Researcher: The target is a phage protein: MELNKYQSLKKPLDKQSHLLMLMQSVGELSNVYQSDDKDIDRLTLILGDALEHITSIATLNNITLDTVAGLNVNSYQPELHKVINKGDAVTYNKQKYIVHDIISNQVLIANQTNDLVVDIKDIGR

The starting minibinder is: MSEEDRRMLESAIRFLAGMETGLKAEHRRLRDSGEASEEEIERVGHATILTHQAKVALQYIVENS

The two are predicted to dock like this:
């Protein structure tokens, strides 16, 4: 199912109702993750409820889900000139390091003596 | 920003810096041990980066006050 087709099937209430119900869905999600028994069917239903409220908020603001997803993908990507993966050799402050972890634009790098968290903008190949 | 607020933020920054240092050391220990799972190593790596990000955010507030 395409995102905009899904969006067309949802009939919004009002902005404040959907915000409140989205917050409730996040709380329910937290409860599922705190239980010892991961109920995938319940998790799926809660995620569907959250998606419905996000979708309805988007509709009430004249925003398509394709736009929402597109902007999110673009904001998550690092700078266009740098593609960095775990295990890559990189240079920082004229010294060589290995990449061990990446979240967004922050990179955990290490060599024999130093472990650093640095911005992807500051490393080179 | 008040002097008390600045003092509290600087204390939090020092605490987070200590946590970051400890998490880096733990991450290196796990990488070198040969006994840790990739999942465990990844969890500590993520915690290290997130702790660093929190520290930098507070440093930004102090510097721009």
């Amino acid at each position: 199912m395409e995102l905009n087709k899904y969006q067309s099937l949802k009939k919004p209430l009002d902005k404040q109702s959907h915000l409140l119900m989205l917050m409730q869905s996040v709380g329910e999600l937290s409860n599922v993750y705190q239980s010892d028994d991961k109920d995938i069917d319940r998790l799926t239903l809660i995620l569907g409820d959250a998606l419905e409220h996000i979708t309805s908020i988007a509709t009430l603001n004249n925003i398509t889900l394709d736009t929402v997803a597109g902007l999110n993908v673009n904001s998550y990507q690092p700078e266009l000139h740098k593609v960095i993966n775990k295990g890559d050799a990189v240079t920082y402050n004229k010294q060589k390091y290995i990449v061990h972890d990446i979240i967004s634009n922050q990179v955990l790098i290490a060599n024999q003596t130093n472990d650093l968290v640095v911005d992807i903008k500051d490393i080179g190949r | 920003m008040s002097e008390e607020d600045r003092r509290m933020l600087e204390s939090a920054i020092r605490f987070l810096a200590g946590m970051e240092t400890g998490l880096k050391a733990e991450h290196r220990r796990l990488r070198d041990s040969g006994e840790a799972s990739e999942e465990e190593i990844e969890r500590v790596g993520h915690a290290t980066i997130l702790t660093h990000q929190a520290k930098v955010a507070l440093q930004y507030i102090v510097e721009n006050s």

Modeller: All structures and binding outcomes here are computed, not measured.

Researcher: Does phenylalanine in place of the binder's Leu16 count as a gain in binding?

Modeller: No, predicted binding is about level. This first-helix leucine has no steady contact. The ring reaches target Val26 and Leu29, but without evident benefit, so Leu16 stays.

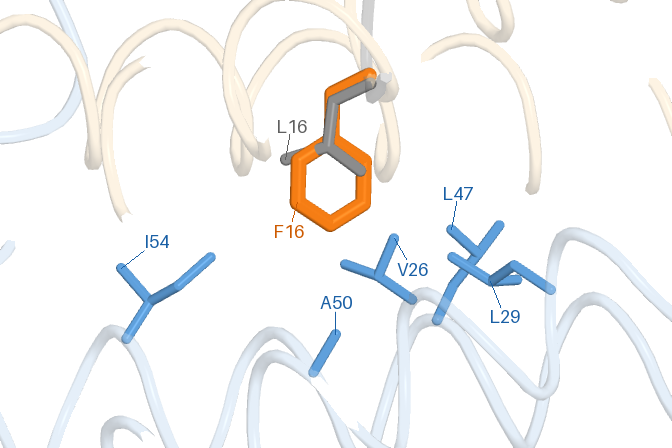
Phenylalanine in place of Leu16 near target Val26 and Leu29, with the old side chain gray, the new orange and target residues blue. Here and below, any dashes link polar atoms that lie close in one sampled model; the text counts only contacts that most of the models share.

Researcher: Should I worry about combining arginine in place of Lys24, glutamine in place of His27, leucine in place of Glu42 and isoleucine in place of His46?

Modeller: Yes, predicted binding is far worse, with no reliable pose. The originals touch target Asp115, His100, Lys86 and Asp101, respectively. Losing polar contacts may hurt, but no single substitution can be blamed.

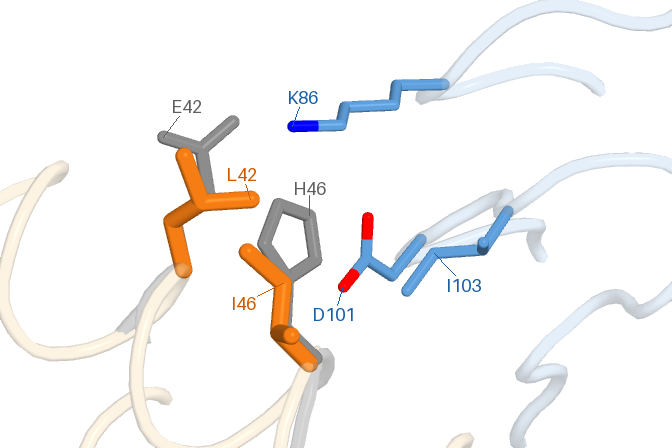
Isoleucine in place of His46 and leucine in place of Glu42, overlaid near target Lys86, Asp101 and Ile103.

Researcher: Any penalty from glutamine in place of Arg31, methionine in place of Glu42, phenylalanine in place of His46 and isoleucine in place of Leu50?

Modeller: A large predicted one, and the placement is uncertain. The variant removes salt-bridge partners for target Asp115 and Lys86, plus the histidine side chain that hydrogen-bonds to target Asp101. Their separate costs are unclear.

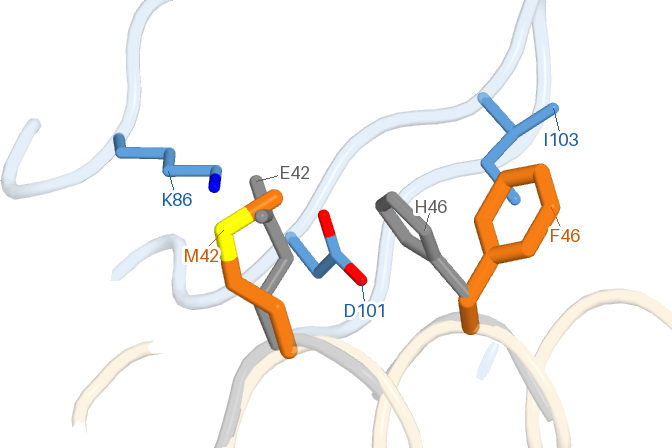
Phenylalanine in place of His46 and methionine in place of Glu42, overlaid near target Lys86, Asp101 and Ile103.

Researcher: Does binding survive methionine in place of Arg28?

Modeller: No, it weakens sharply in the prediction, leaving no credible pose. This first-helix arginine salt-bridges target Asp115 and hydrogen-bonds to the target backbone at Asn111 and Gln112. Methionine can replace neither interaction.

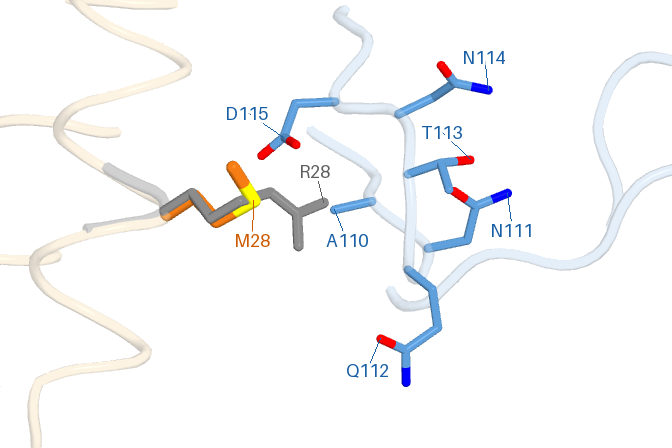
Methionine in place of Arg28, overlaid near target Asn111, Gln112 and Asp115.

Researcher: Does lysine in place of Arg28 improve binding?

Modeller: No, it is predicted to bind worse, again without a dependable pose. Charge alone seems insufficient: arginine's branched tip can probably engage the target's loop and Asp115 together. Arg28 stays.

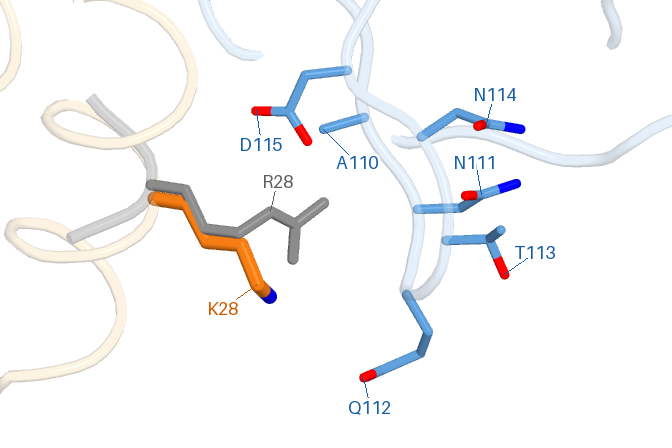
Lysine in place of Arg28 near target Asn111, Gln112 and Asp115.

Researcher: What happens with leucine in place of Lys24?

Modeller: Predicted binding increases. Lysine hydrogen-bonds to the backbone of target Asp115. Leucine gives that up but nestles against target Leu108, Asp115 and Leu116, suggesting these strands reward nonpolar packing. This becomes the working design.

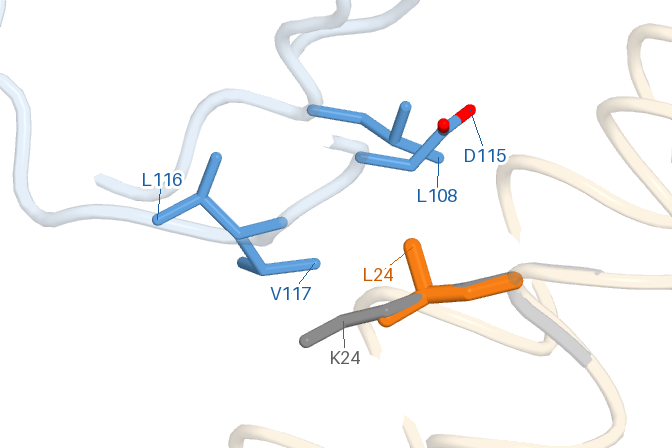
Leucine in place of Lys24 beside target Leu108, Asp115 and Leu116.

Researcher: Is leucine in place of Met8 a gain?

Modeller: No, it is computed to be neutral. Early in the first helix, methionine rests on target Leu19, while leucine only grazes that residue and target Gln16. Met8 remains.

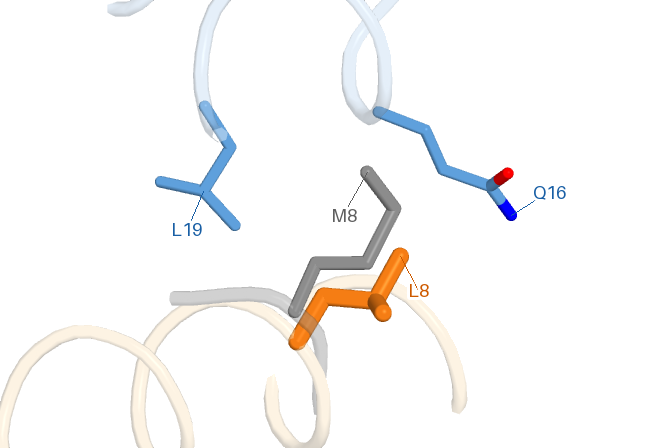
Leucine in place of Met8 near target Gln16 and Leu19.

Researcher: Could methionine in place of Leu24 damage binding?

Modeller: Yes, binding is predicted to worsen. Methionine adds target Val117 to leucine's partners, but binder Arg28 stops packing against target Asp115, and binder Thr48 leaves target Leu108. The longer chain may unsettle its neighbours.

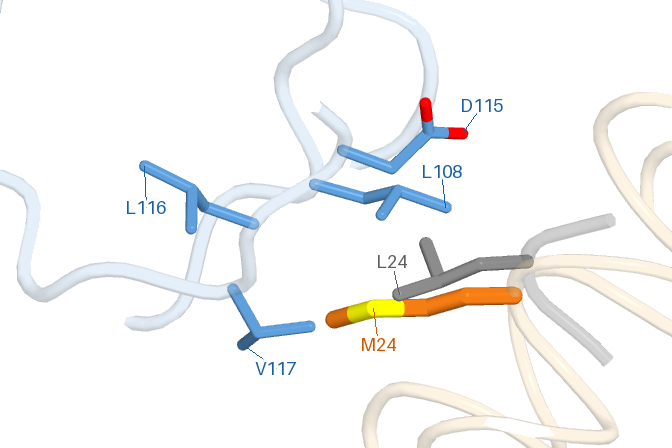
Methionine in place of Leu24 beside target Leu108, Asp115, Leu116 and Val117.

Researcher: Any cost to isoleucine in place of Leu16?

Modeller: None predicted, and no bonus either. Neither isomer touches the target consistently, so the working design is unchanged.

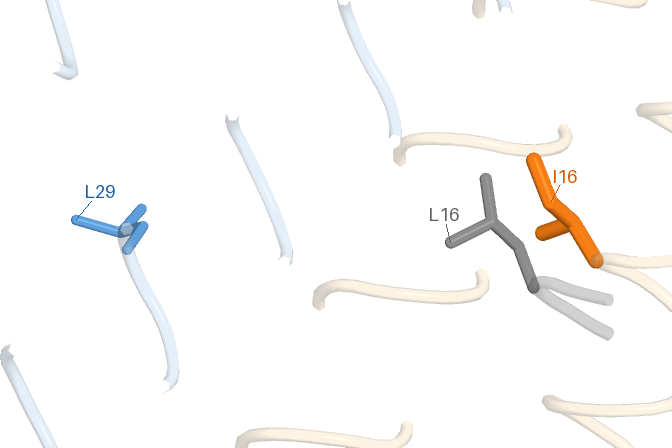
Isoleucine in place of Leu16 near target Leu29.

Researcher: Does binding withstand histidine in place of Phe15, methionine in place of Leu16, isoleucine in place of Leu24 and serine in place of Arg28?

Modeller: No, modelled binding falls steeply and the pose is unresolved. Phe15 had packed against target Val26, and Leu24 against the target's strands. Losing Arg28 is a plausible cause, given its single substitutions, though the others may contribute.

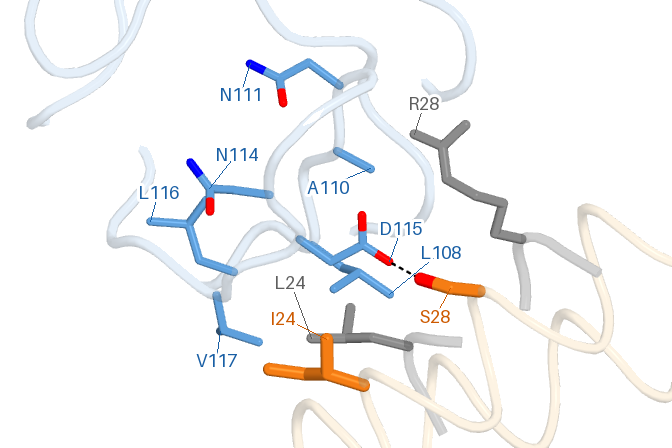
Serine in place of Arg28 and isoleucine in place of Leu24, near target Leu108, Asn111 and Asp115.

Researcher: Does methionine in place of Glu42, alone, help?

Modeller: No, predicted binding stays about the same. This second-helix position loses its salt bridge to target Lys86 and just brushes target Asp101. The bridge looks dispensable, though Glu42 is kept.

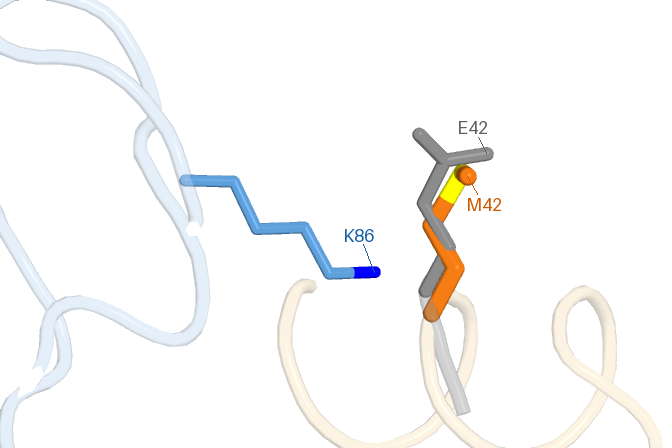
Methionine in place of Glu42 near target Lys86.

Researcher: Suppose leucine goes in place of Met8, Met19 and Ala47, and valine in place of Gln53. What happens?

Modeller: Predicted binding rises, and all four enter the working design. Positions 19 and 47 had no steady contacts. Now the first meets target Leu29 and Tyr33, and the second target Thr44 and Leu47. Position 8 shifts from target Leu19 to Met23, and position 53 from target Gln106 to Leu3. The binder's far end also gains target Ile57, Ile63 and Val68. Broader nonpolar coverage probably helps, but no one substitution earns the credit.

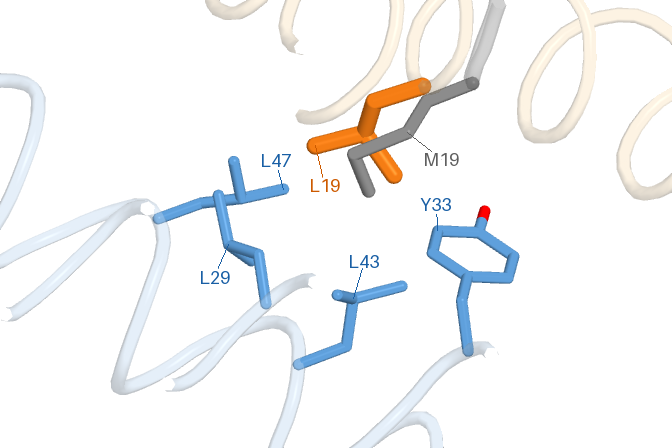
Leucine in place of Met19 near target Leu29, Tyr33, Leu43 and Leu47.

Researcher: Is valine in place of Arg31 a gain?

Modeller: No, it is a large predicted loss, with no trustworthy pose. This first-helix arginine lies against target His100 and salt-bridges target Asp115. Valine presumably lacks the necessary reach and charge.

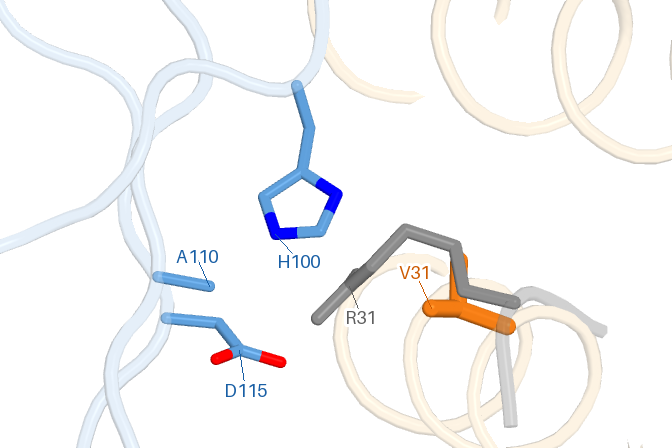
Valine in place of Arg31 near target His100 and Asp115.

Researcher: Is phenylalanine in place of Leu16 a risk in the current working design?

Modeller: No, it should greatly enhance binding, by the prediction, and it is carried forward. Leucine only skims target Ile54, whereas the ring settles among target Leu22, Val26, Leu29 and Leu47. Binder Leu47 gains target Ile40, although binder Leu19 loses target Leu29 and binder Ala57 loses target Val68. This substitution was neutral earlier, so the four intervening changes probably let the ring seat better.

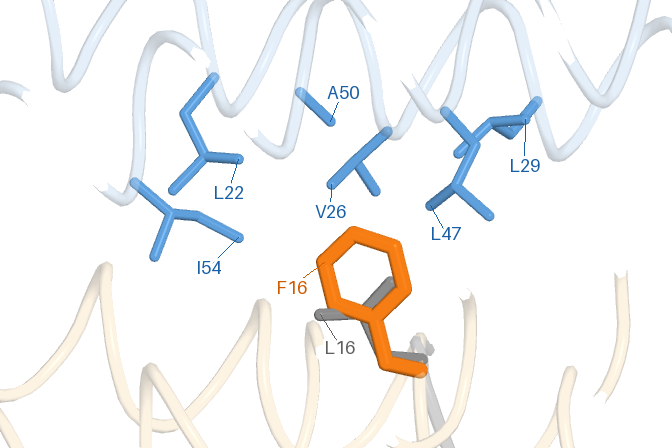
Phenylalanine in place of Leu16 among target Leu22, Val26, Leu29 and Leu47.

Researcher: Any penalty from threonine in place of the binder's Leu19?

Modeller: Yes, a predicted penalty. Leucine packs against target Tyr33, which the shorter, more polar threonine scarcely reaches. Binder Leu47 also loses target Thr44. Nonpolar bulk seems useful here, and leucine stays.

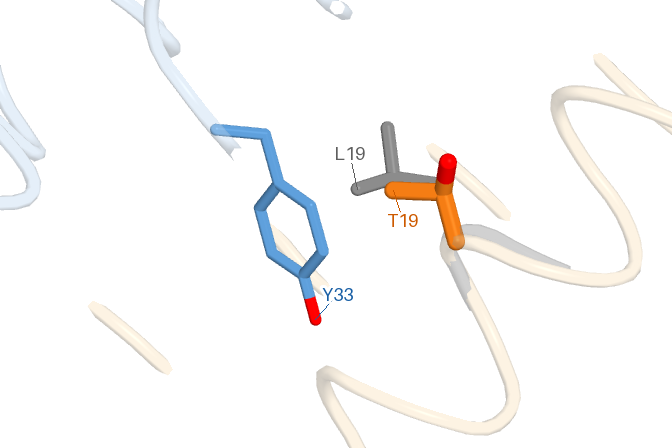
Threonine in place of Leu19 near target Tyr33.

Researcher: Does binding survive valine in place of Thr48?

Modeller: Yes, it is predicted to hold level. These similarly shaped side chains both touch target Leu108 from the second helix. Binder Asp5 gains a hydrogen bond to target Gln16, while binder Leu24 loses target Leu108. Thr48 is retained.

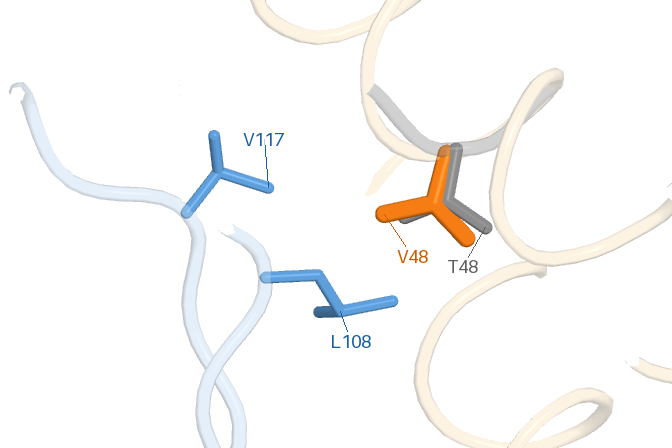
Valine in place of Thr48 near target Leu108 and Val117.

Researcher: Is binding better with phenylalanine in place of Leu23, valine in place of Leu24, serine in place of Leu50 and isoleucine in place of Val53?

Modeller: No, it is modelled as worse. Phe23 gains packing on target Tyr33 and Leu43, and position 53 trades target Val68 for Ala69 and Gln106. But Val24 loses target Leu108 and Leu116, and Ser50 loses target Leu51 and Ile103. Shrinking those two leucines may outweigh the gains, though neither change is isolated.

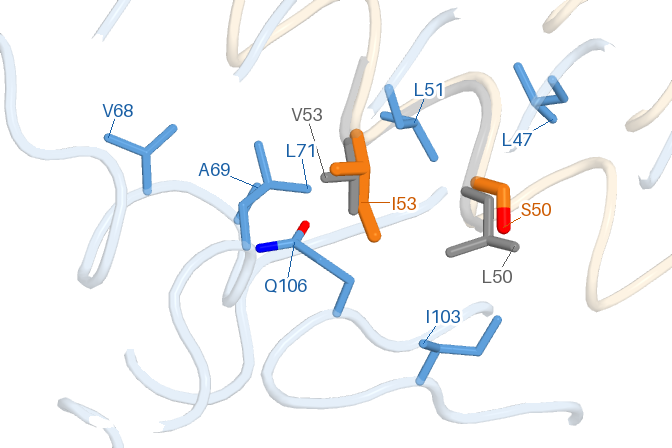
Isoleucine in place of Val53 and serine in place of Leu50, near target Leu51, Val68, Leu71 and Ile103.

Researcher: What happens with asparagine in place of Ser65?

Modeller: Predicted binding stays put. At the binder's tip, serine lightly touches target Asn61 and Ile63, and asparagine packs on Asn61 without apparent benefit. Ser65 stays.

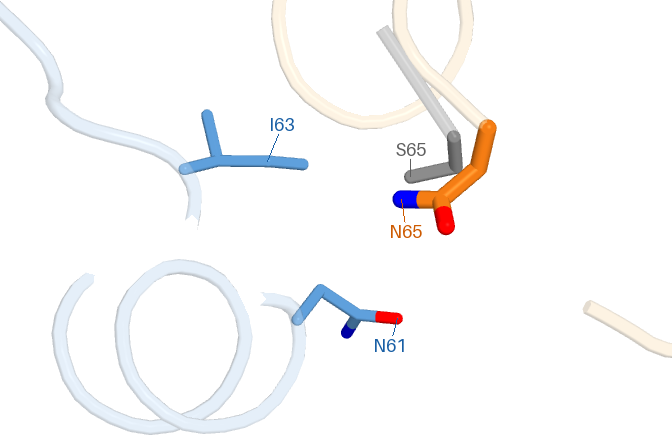
Asparagine in place of Ser65 near target Asn61 and Ile63.

Researcher: Which design is best overall?

Modeller: The working design, with leucine at 8, 19, 24 and 47, Phe16 and Val53. It has a confidently modelled interface and far better predicted binding than the start: MSEEDRRLLESAIRFFAGLETGLLAEHRRLRDSGEASEEEIERVGHLTILTHVAKVALQYIVENS

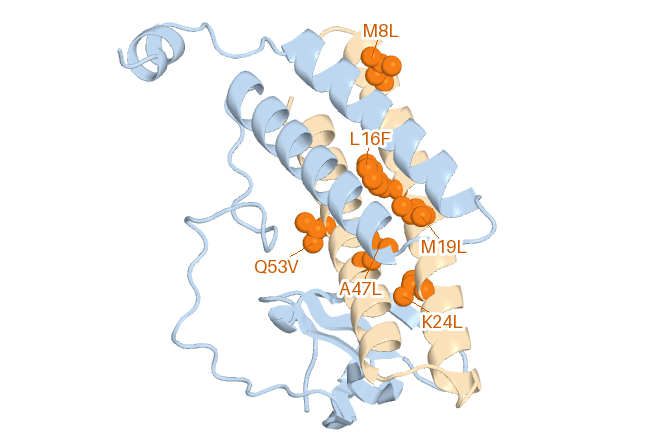
The final complex, with the target pale blue, the binder pale orange and changed side chains as orange spheres.

Researcher: What does this target want from a binder?

Modeller: The predictions favor keeping binder Arg28 and Arg31 against target Asp115, with a compact leucine at 24 beside them. On the target's helices, they favor nonpolar bulk: phenylalanine at binder position 16, once its surroundings suit it, and leucine at 19 against target Tyr33.

In the binder's second helix, His46 hydrogen-bonds to target Asp101, Ile49 covers the strands, and Leu47, Leu50 and Val53 add nonpolar packing, although none is tested alone. Positions 42, 48 and 65 tolerate the single substitutions tried.

The predictions argue against replacing either arginine, even with lysine at 28, and against methionine at 24 or threonine at 19.